The target is a bacterial phosphoglycolate phosphatase from Bacillota. The binding site lies near its C-terminus, where a short strand runs between helices and loops. The binder is a 92-residue miniprotein.

Target sequence: MNTQFKCAIFDLDGTLVNTIDDLGLATDYVLEQYGRTPKWTQADYKKLVGNGAKKLVERAFEHQLSPEQLEEAYAMFKVKYNAVKMDHAHAYPGIQAALDDLKTRGIRLGVVTNKPAEAARGMVEQIFGKDYFDVVIGATDDLPKKPDPTTVRMALKALGCSAKEAMYFGDSDVDMITGRNAGIETIGVSWGFRSFGELFAQHPAAIIDDPSHIPSLF

Starting binder: SDKKLALKLFERISMKQIRKIYKKKKKEIEEIAKDPELLKEKAEKYAKKVRKLAKKGFDPENPEEREIVFLAYIYLVFKENPNVIIFFKDEN

Folding the sequences together gives this model.
């Protein structure tokens, strides 16, 4: 156990919560509203997610929307996703127990996600409970998205931790790059959206394949 | 690049198979990672093997070919930075 670490920061989609089915459903709905037959598999959607919901929509339309159409499609996505986001979403097996273990040890917990802030807060509160996390930072128009380190640095400040006192957990290359940009010890989790091989190429401090390993890193 | 080719083949190996190979090879990998010259040599050797497998058609159901692809990718990544720690849940 390394007593240096006082805080744990987590990505949401693909790290704490398996959200892929509802993200796909909302995106398929928007595609259908524009006369498209949905063609993306779950595996495809795992590759499209990670850089924010507008980017997801843009990628799903294969960059064939005008800027005005993209804004309209993104707005439609937000409404639809908010309606369906909890239909299939669930914490990955073992996450609740791991987080409870960390809290018992006095480790402060944060969430940092490119998911829109209102959707992220609502999801976290429904699955884990109000005030379960010490800070939840989602995407807003006035903040740069990951891999920019700003939101992780905001989480560190809110948690009262320096970068050296925290670990950052994520399931994508976006997270690995964010952690490097923020100077925070970064752990790749291979149970989420991106493969072990993709995570390994980013040289995280460690890769783990099950949430039960999370407490052992502290 | 050799790393990109190795990754393409590596992605066809299941996580269960990756865990099994890593468990078998962990000590050898760790010893090689500590020696930069040996690591460079192994990375080059296995990169050549991966190029041959790609030409003939990689069979991810062949245990020997899986191991070659696995080691190639690990050593090519470690050649860039050997400090990644891997923790797999013990399934056996």
């Amino acid at each position: 156990m390394n007593t240096q670490f006082k805080c744990a920061i987590f990505d949401l989609d693909g790290t704490l919560v398996n959200t892929i089915d509802d993200l796909g459903l909302a995106t398929d709905y928007v595609l259908e509203q524009y006369g498209r037959t949905p063609k993306w598999t779950q595996a495809d959607y795992k590759k499209l997610v990670g850089n924010g919901a507008k980017k997801l929509v843009e990628r799903a339309f294969e960059h064939q929307l005008s800027p005005e159409q993209l804004e309209e499609a993104y707005a439609m996505f937000k409404v639809k996703y908010n309606a369906v986001k909890m239909d299939h979403a669930h914490a990955y097996p073992g996450i609740q127990a791991a987080l409870d273990d960390l809290k018992t040890r006095g480790i402060r917990l944060g969430v940092v996600t490119n998911k829109p802030a209102e959707a992220a807060r609502g999801m976290v509160e429904q699955i884990f409970g109000k005030d379960y996390f010490d800070v939840v930072i989602g995407a807003t128009d006035d903040l740069p998205k990951k891999p920019d380190p700003t939101t992780v640095r905001m989480a560190l400040k809110a948690l009262g931790c320096s970068a050296k006192e925290a670990m950052y957990f994520g399931d994508s290359d976006v997270d690995m790059i964010t952690g490097r940009n923020a100077g925070i010890e970064t752990i790749g989790v291979s149970w989420g959206f991106r493969s072990f091989g993709e995570l390994f190429a980013q040289h995280p401090a460690a890769i783990i394949d099950d949430p039960s390993h999370i407490p052992s890193l502290f | 690049s050799d790393k990109k080719l190795a990754l393409k083949l590596f992605e066809r190996i299941s996580m269960k198979q990756i865990r099994k190979i890593y468990k078998k090879k962990k000590k050898e990998i760790e010893e090689i990672a500590k020696d930069p010259e040996l690591l460079k040599e192994k990375a080059e050797k296995y990169a050549k093997k991966v190029r041959k497998l790609a030409k003939k058609g990689f069979d991810p159901e062949n245990p020997e070919e899986r191991e070659i692809v696995f080691l190639a990718y690990i050593y090519l990544v470690f050649k860039e930075n050997p400090n990644v720690i891997i923790f797999f849940k013990d399934e056996n």

Every structure and binding outcome here is computed rather than measured. Each design is made from, and compared with, the best so far, called the reference. The starting binder is the first reference.

## Design 1: Glu11→Gln

Predicted binding after Glu11→Gln is sharply reduced. In the binder's first helix, Glu11 hydrogen-bonds to target Ser195 and lies near the like-charged Glu198. Glutamine keeps the bond and removes the apparent repulsion, so these contacts do not explain the loss. Glutamate stays.

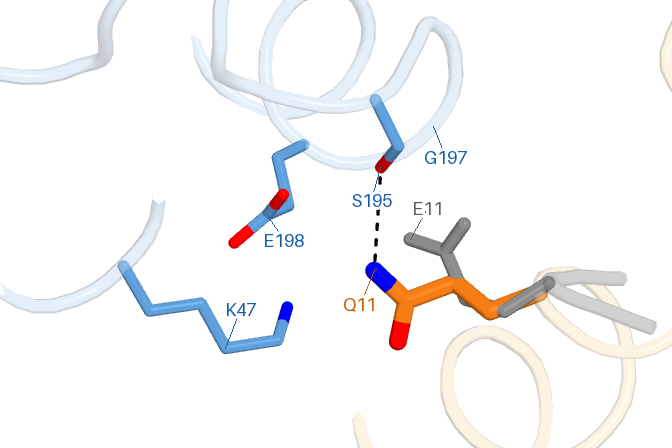
Glu11→Gln near target Ser195, Gly197 and Glu198, with the old side chain gray, the new one orange and target residues blue. These views use one predicted model apiece and draw its polar contacts as dashes; the discussion ignores those that don't recur across predictions.

## Design 2: Phe10→Trp

In the Phe10→Trp variant, predicted recognition of the target is much poorer. Phe10, also in the first helix, lies against target Phe196 and Gly197, whereas tryptophan touches only Phe196. Glycine leaves the helix backbone exposed, and the larger ring may be unable to settle against it. The swap is dropped.

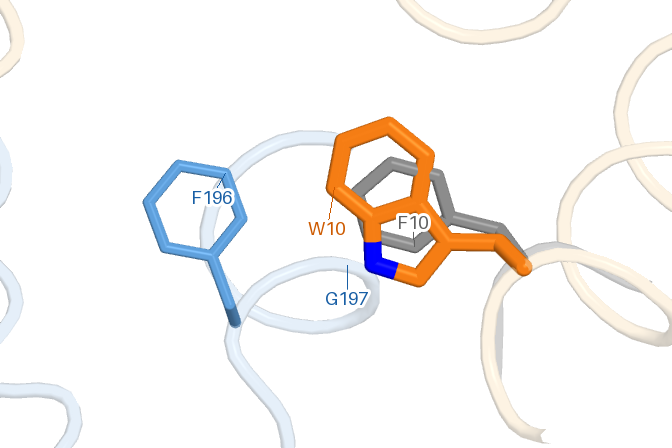
Phe10→Trp beside target Phe196 and Gly197.

## Design 3: Ile74→Tyr and Val84→Ala

Introducing Ile74→Tyr with Val84→Ala brings a steep decline in predicted binding. In the reference, Ile74 in the fourth helix meets target Phe200, while Val84 in the following loop touches Phe200, His203, Pro204 and Ile207. The variant has no reliable modelled pose. Crowding by tyrosine or a gap left by alanine could be responsible, and neither swap is kept.

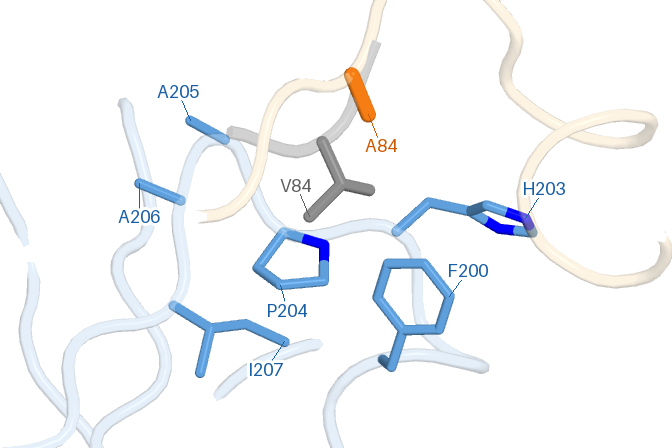
Val84→Ala, laid onto the reference pose, among target Phe200, His203, Pro204 and Ile207.

## Design 4: Ile85→Lys

The Ile85→Lys variant is predicted to bind better. Both residues, in the binder's strand, touch target Ala206 and form backbone hydrogen bonds with Ala205 and Ile207. The unchanged contacts leave the gain unexplained, although lysine may suit a partly exposed position by combining a nonpolar stem with a water-loving tip. This design becomes the reference.

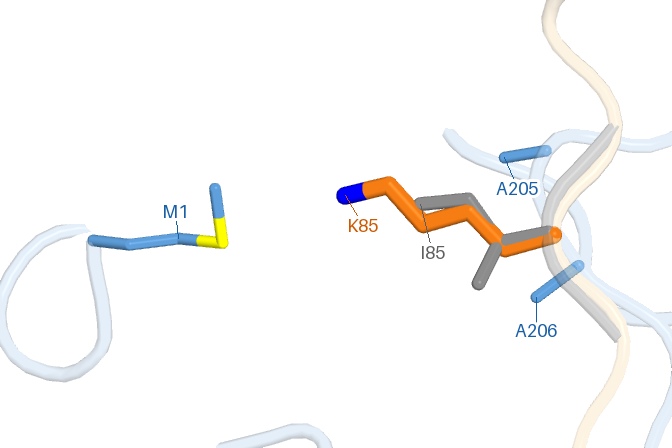
Ile85→Lys near target Met1, Ala205 and Ala206.

## Design 5: Val84→Tyr

The predicted outcome of Val84→Tyr is a large loss of binding. Valine nestles among target Phe200, His203, Pro204 and Ile207, but with tyrosine the binder cannot be placed with confidence. The ring is probably too bulky for this recess, and the reference stands.

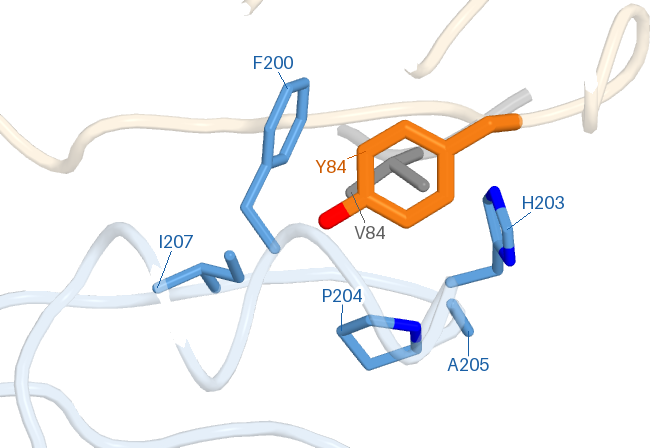
Val84→Tyr, laid onto the reference pose, among target Phe200, His203, Pro204 and Ile207.

## Design 6: Tyr73→Phe and Val84→Ile

Computed binding improves after Tyr73→Phe and Val84→Ile. In the fourth helix, Phe73 gives up tyrosine's hydrogen bond to the target Gly197 backbone, stays against Gly197 and Phe200, and reaches Ala201. Ile84 retains Phe200 and His203 but leaves Pro204 and Ile207. Binder Lys3 also gains a hydrogen bond to the Ala201 backbone.

A better nonpolar fit around the target helix is plausible, though neither swap can be credited alone. Both enter the new reference.

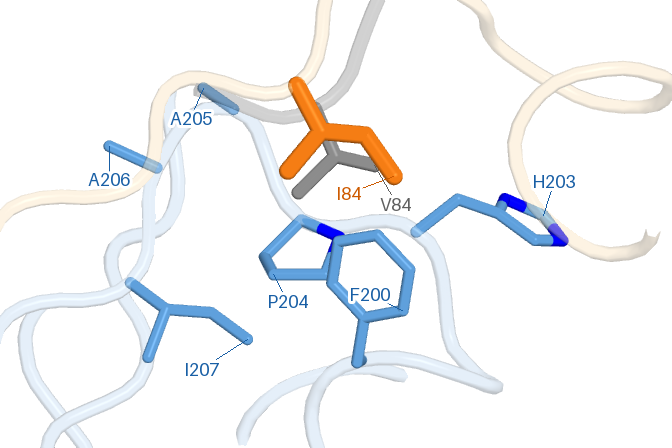
Val84→Ile among target Phe200, His203, Pro204 and Ile207.

## Design 7: Val77→Ala and Phe88→Tyr

With Val77→Ala and Phe88→Tyr, predicted recognition is far poorer. In the reference, Val77 in the fourth helix covers target Phe200 and Ala201, and Phe88, just past the strand, rests on Phe196 and Asp209. No dependable pose emerges for the variant. Either lost nonpolar bulk or an ill-placed hydroxyl might matter, and both swaps are discarded.

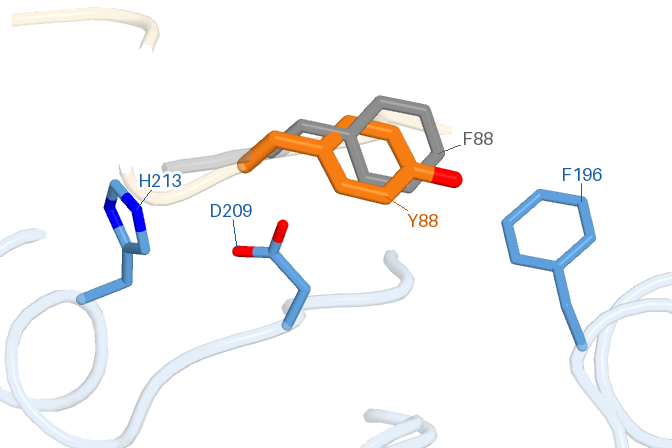
Phe88→Tyr near target Phe196, Asp209 and His213.

## Design 8: Glu80→Gln

Introducing Glu80→Gln gives no appreciable shift in predicted binding. At the end of the fourth helix, glutamine still touches target His203 but loses glutamate's hydrogen bond to it. Binder Asn81 gains one to the Pro204 backbone, which may compensate. The reference is unchanged.

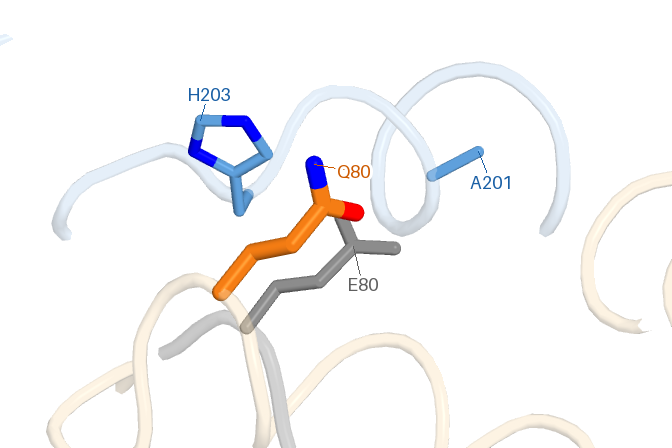
Glu80→Gln near target Ala201 and His203.

## Design 9: Phe73→Leu and Ile86→Tyr

The variant with Phe73→Leu and Ile86→Tyr is predicted to bind far worse. Leu73 keeps target Phe200 but loses Gly197 and Ala201. In the strand, Tyr86 abandons isoleucine's partners, Phe196 and Phe200, for Ala206, Leu217 and backbone bonding with Ile207. Binder Lys89 loses its backbone hydrogen bond to His213, and Leu7 now touches Glu198.

These changes suggest a shifted strand and poorer cover of the target's aromatic rings. The swaps' effects cannot be separated, and neither is kept.

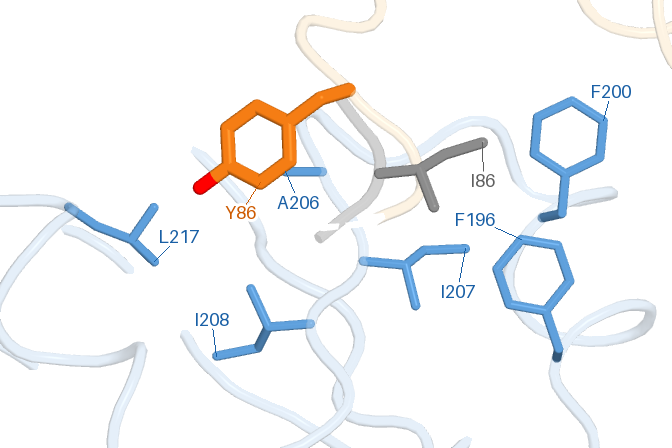
Ile86→Tyr among target Phe196, Phe200, Ala206, Ile207 and Leu217.

## Design 10: Asn81→Asp

The outcome of Asn81→Asp is no real change in computed binding. Both of these similarly shaped residues lean on target His203 from the loop after the fourth helix, so the added charge seems to matter little. Asparagine stays.

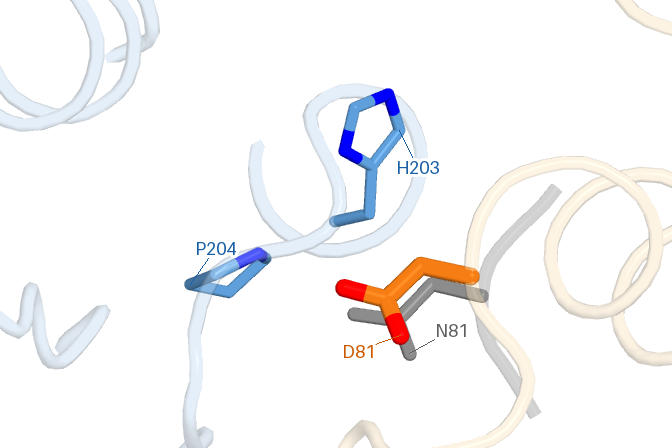
Asn81→Asp near target His203 and Pro204.

## Design 11: Ile74→Trp

Predicted binding after Ile74→Trp is essentially unchanged. Tryptophan keeps target Phe200 and adds Phe196. Binder Ile86 gains contact with Ile207 and Asn81 hydrogen-bonds to the Pro204 backbone, but Val77 loses Ala201. The swap is not kept. Room for so large a ring hints that Ala84, rather than bulk at position 74, hurt Design 3.

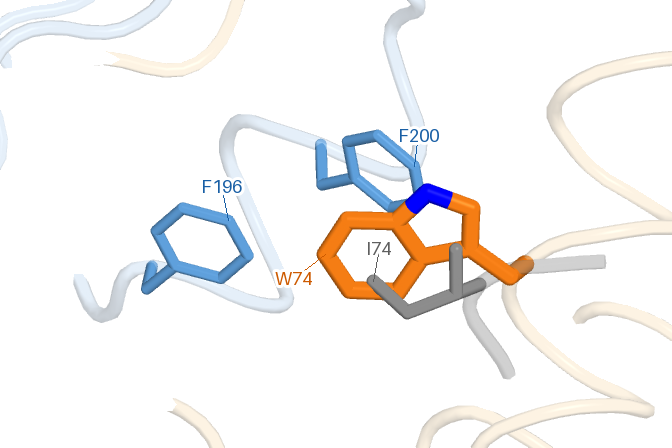
Ile74→Trp beside target Phe196 and Phe200.

## Design 12: Val77→Met

In the Val77→Met variant, modelled recognition is much poorer. Methionine touches target Phe200 and Ala201 as valine does, but binder Phe73 loses Ala201. The longer chain may disturb a space sized for valine, which would also fit the loss seen when Ala77 accompanies Tyr88. Valine stays.

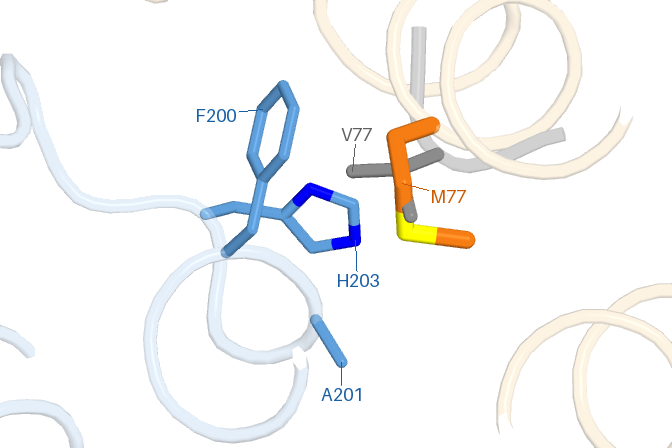
Val77→Met near target Phe200, Ala201 and His203.

## Design 13: Arg19→Lys and Glu80→Arg

Introducing Arg19→Lys with Glu80→Arg leaves predicted binding about level. In the second helix, Lys19 preserves the salt bridge to target Asp209. Arg80 touches His203 without glutamate's hydrogen bond, and binder Asn81 again bonds to the Pro204 backbone. Position 80 appears indifferent to charge. Neither swap is carried forward.

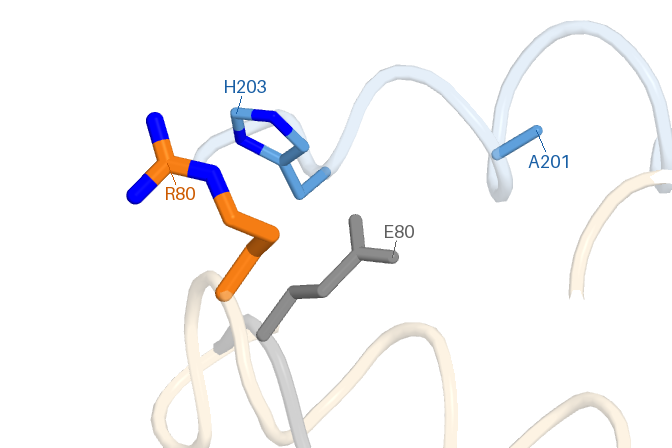
Glu80→Arg near target Ala201 and His203.

## Design 14: Ile84→Gln

The Ile84→Gln variant is predicted to bind worse. Glutamine keeps contact with target Phe200 and His203, adds Pro204, and hydrogen-bonds to His203 and the Phe200 backbone. Binder Lys3, however, loses its bond to Ala201. The new bonds may not repay the cost of stripping water from an amide in this recess. Isoleucine stays.

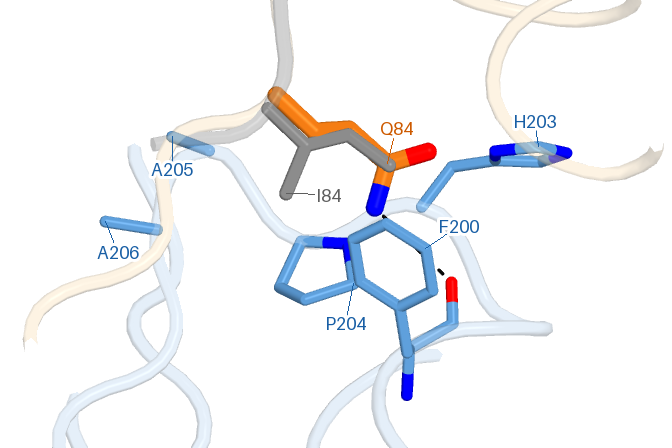
Ile84→Gln among target Phe200, His203 and Pro204.

## Design 15: Asn81→Ser

The predicted outcome of Asn81→Ser is little change in binding. Serine keeps contact with target His203 and adds a hydrogen bond to it. Binder Lys3 also bonds to His203 and Ile84 reaches Pro204, while Val77 loses Ala201. Extra polar contacts here seem to bring no net benefit, and the reference stands.

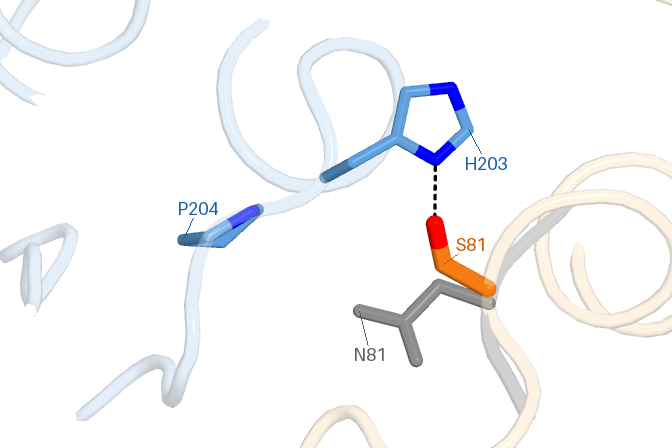
Asn81→Ser near target His203 and Pro204.

## The final design

Design 6 is the best overall, carrying Tyr73→Phe, Val84→Ile and Ile85→Lys. Its modelled interface is confident, and it is predicted to bind far better than the starting binder.

Final binder: SDKKLALKLFERISMKQIRKIYKKKKKEIEEIAKDPELLKEKAEKYAKKVRKLAKKGFDPENPEEREIVFLAFIYLVFKENPNIKIFFKDEN

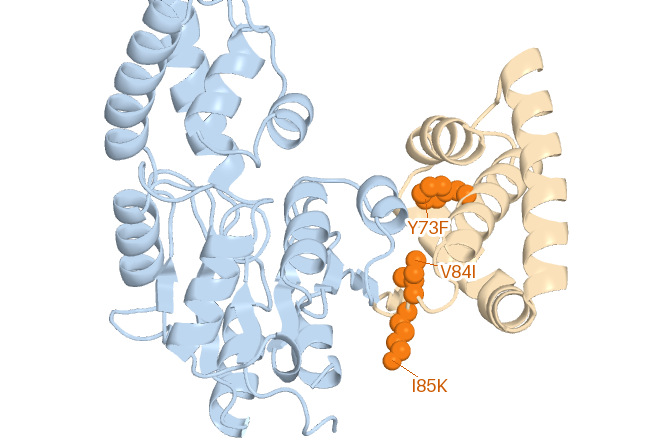
The final complex, with the target pale blue, the binder pale orange and the side chains that differ from the start as orange spheres.

## What the target wants

The predictions favor closely fitted nonpolar side chains over the target's Phe196, Gly197, Phe200 and Ala201. On the binder, this means phenylalanine at 10, valine at 77 and a compact branched residue at 84. Phe73, Ile86 and Phe88 also cover this surface, though each is varied only alongside another swap. Position 74 accepts isoleucine or tryptophan.

Binder residues 85 to 89 run along the target strand, making backbone hydrogen bonds, with lysine favored at 85. Glutamate is preferred to glutamine at 11, and arginine or lysine at 19 can pair with target Asp209. Positions 80 and 81, beside target His203, tolerate varied polar residues.

The predictions argue against enlarging Phe10 or Val77, placing tyrosine or glutamine at 84, and assuming that more hydrogen bonds must mean tighter binding.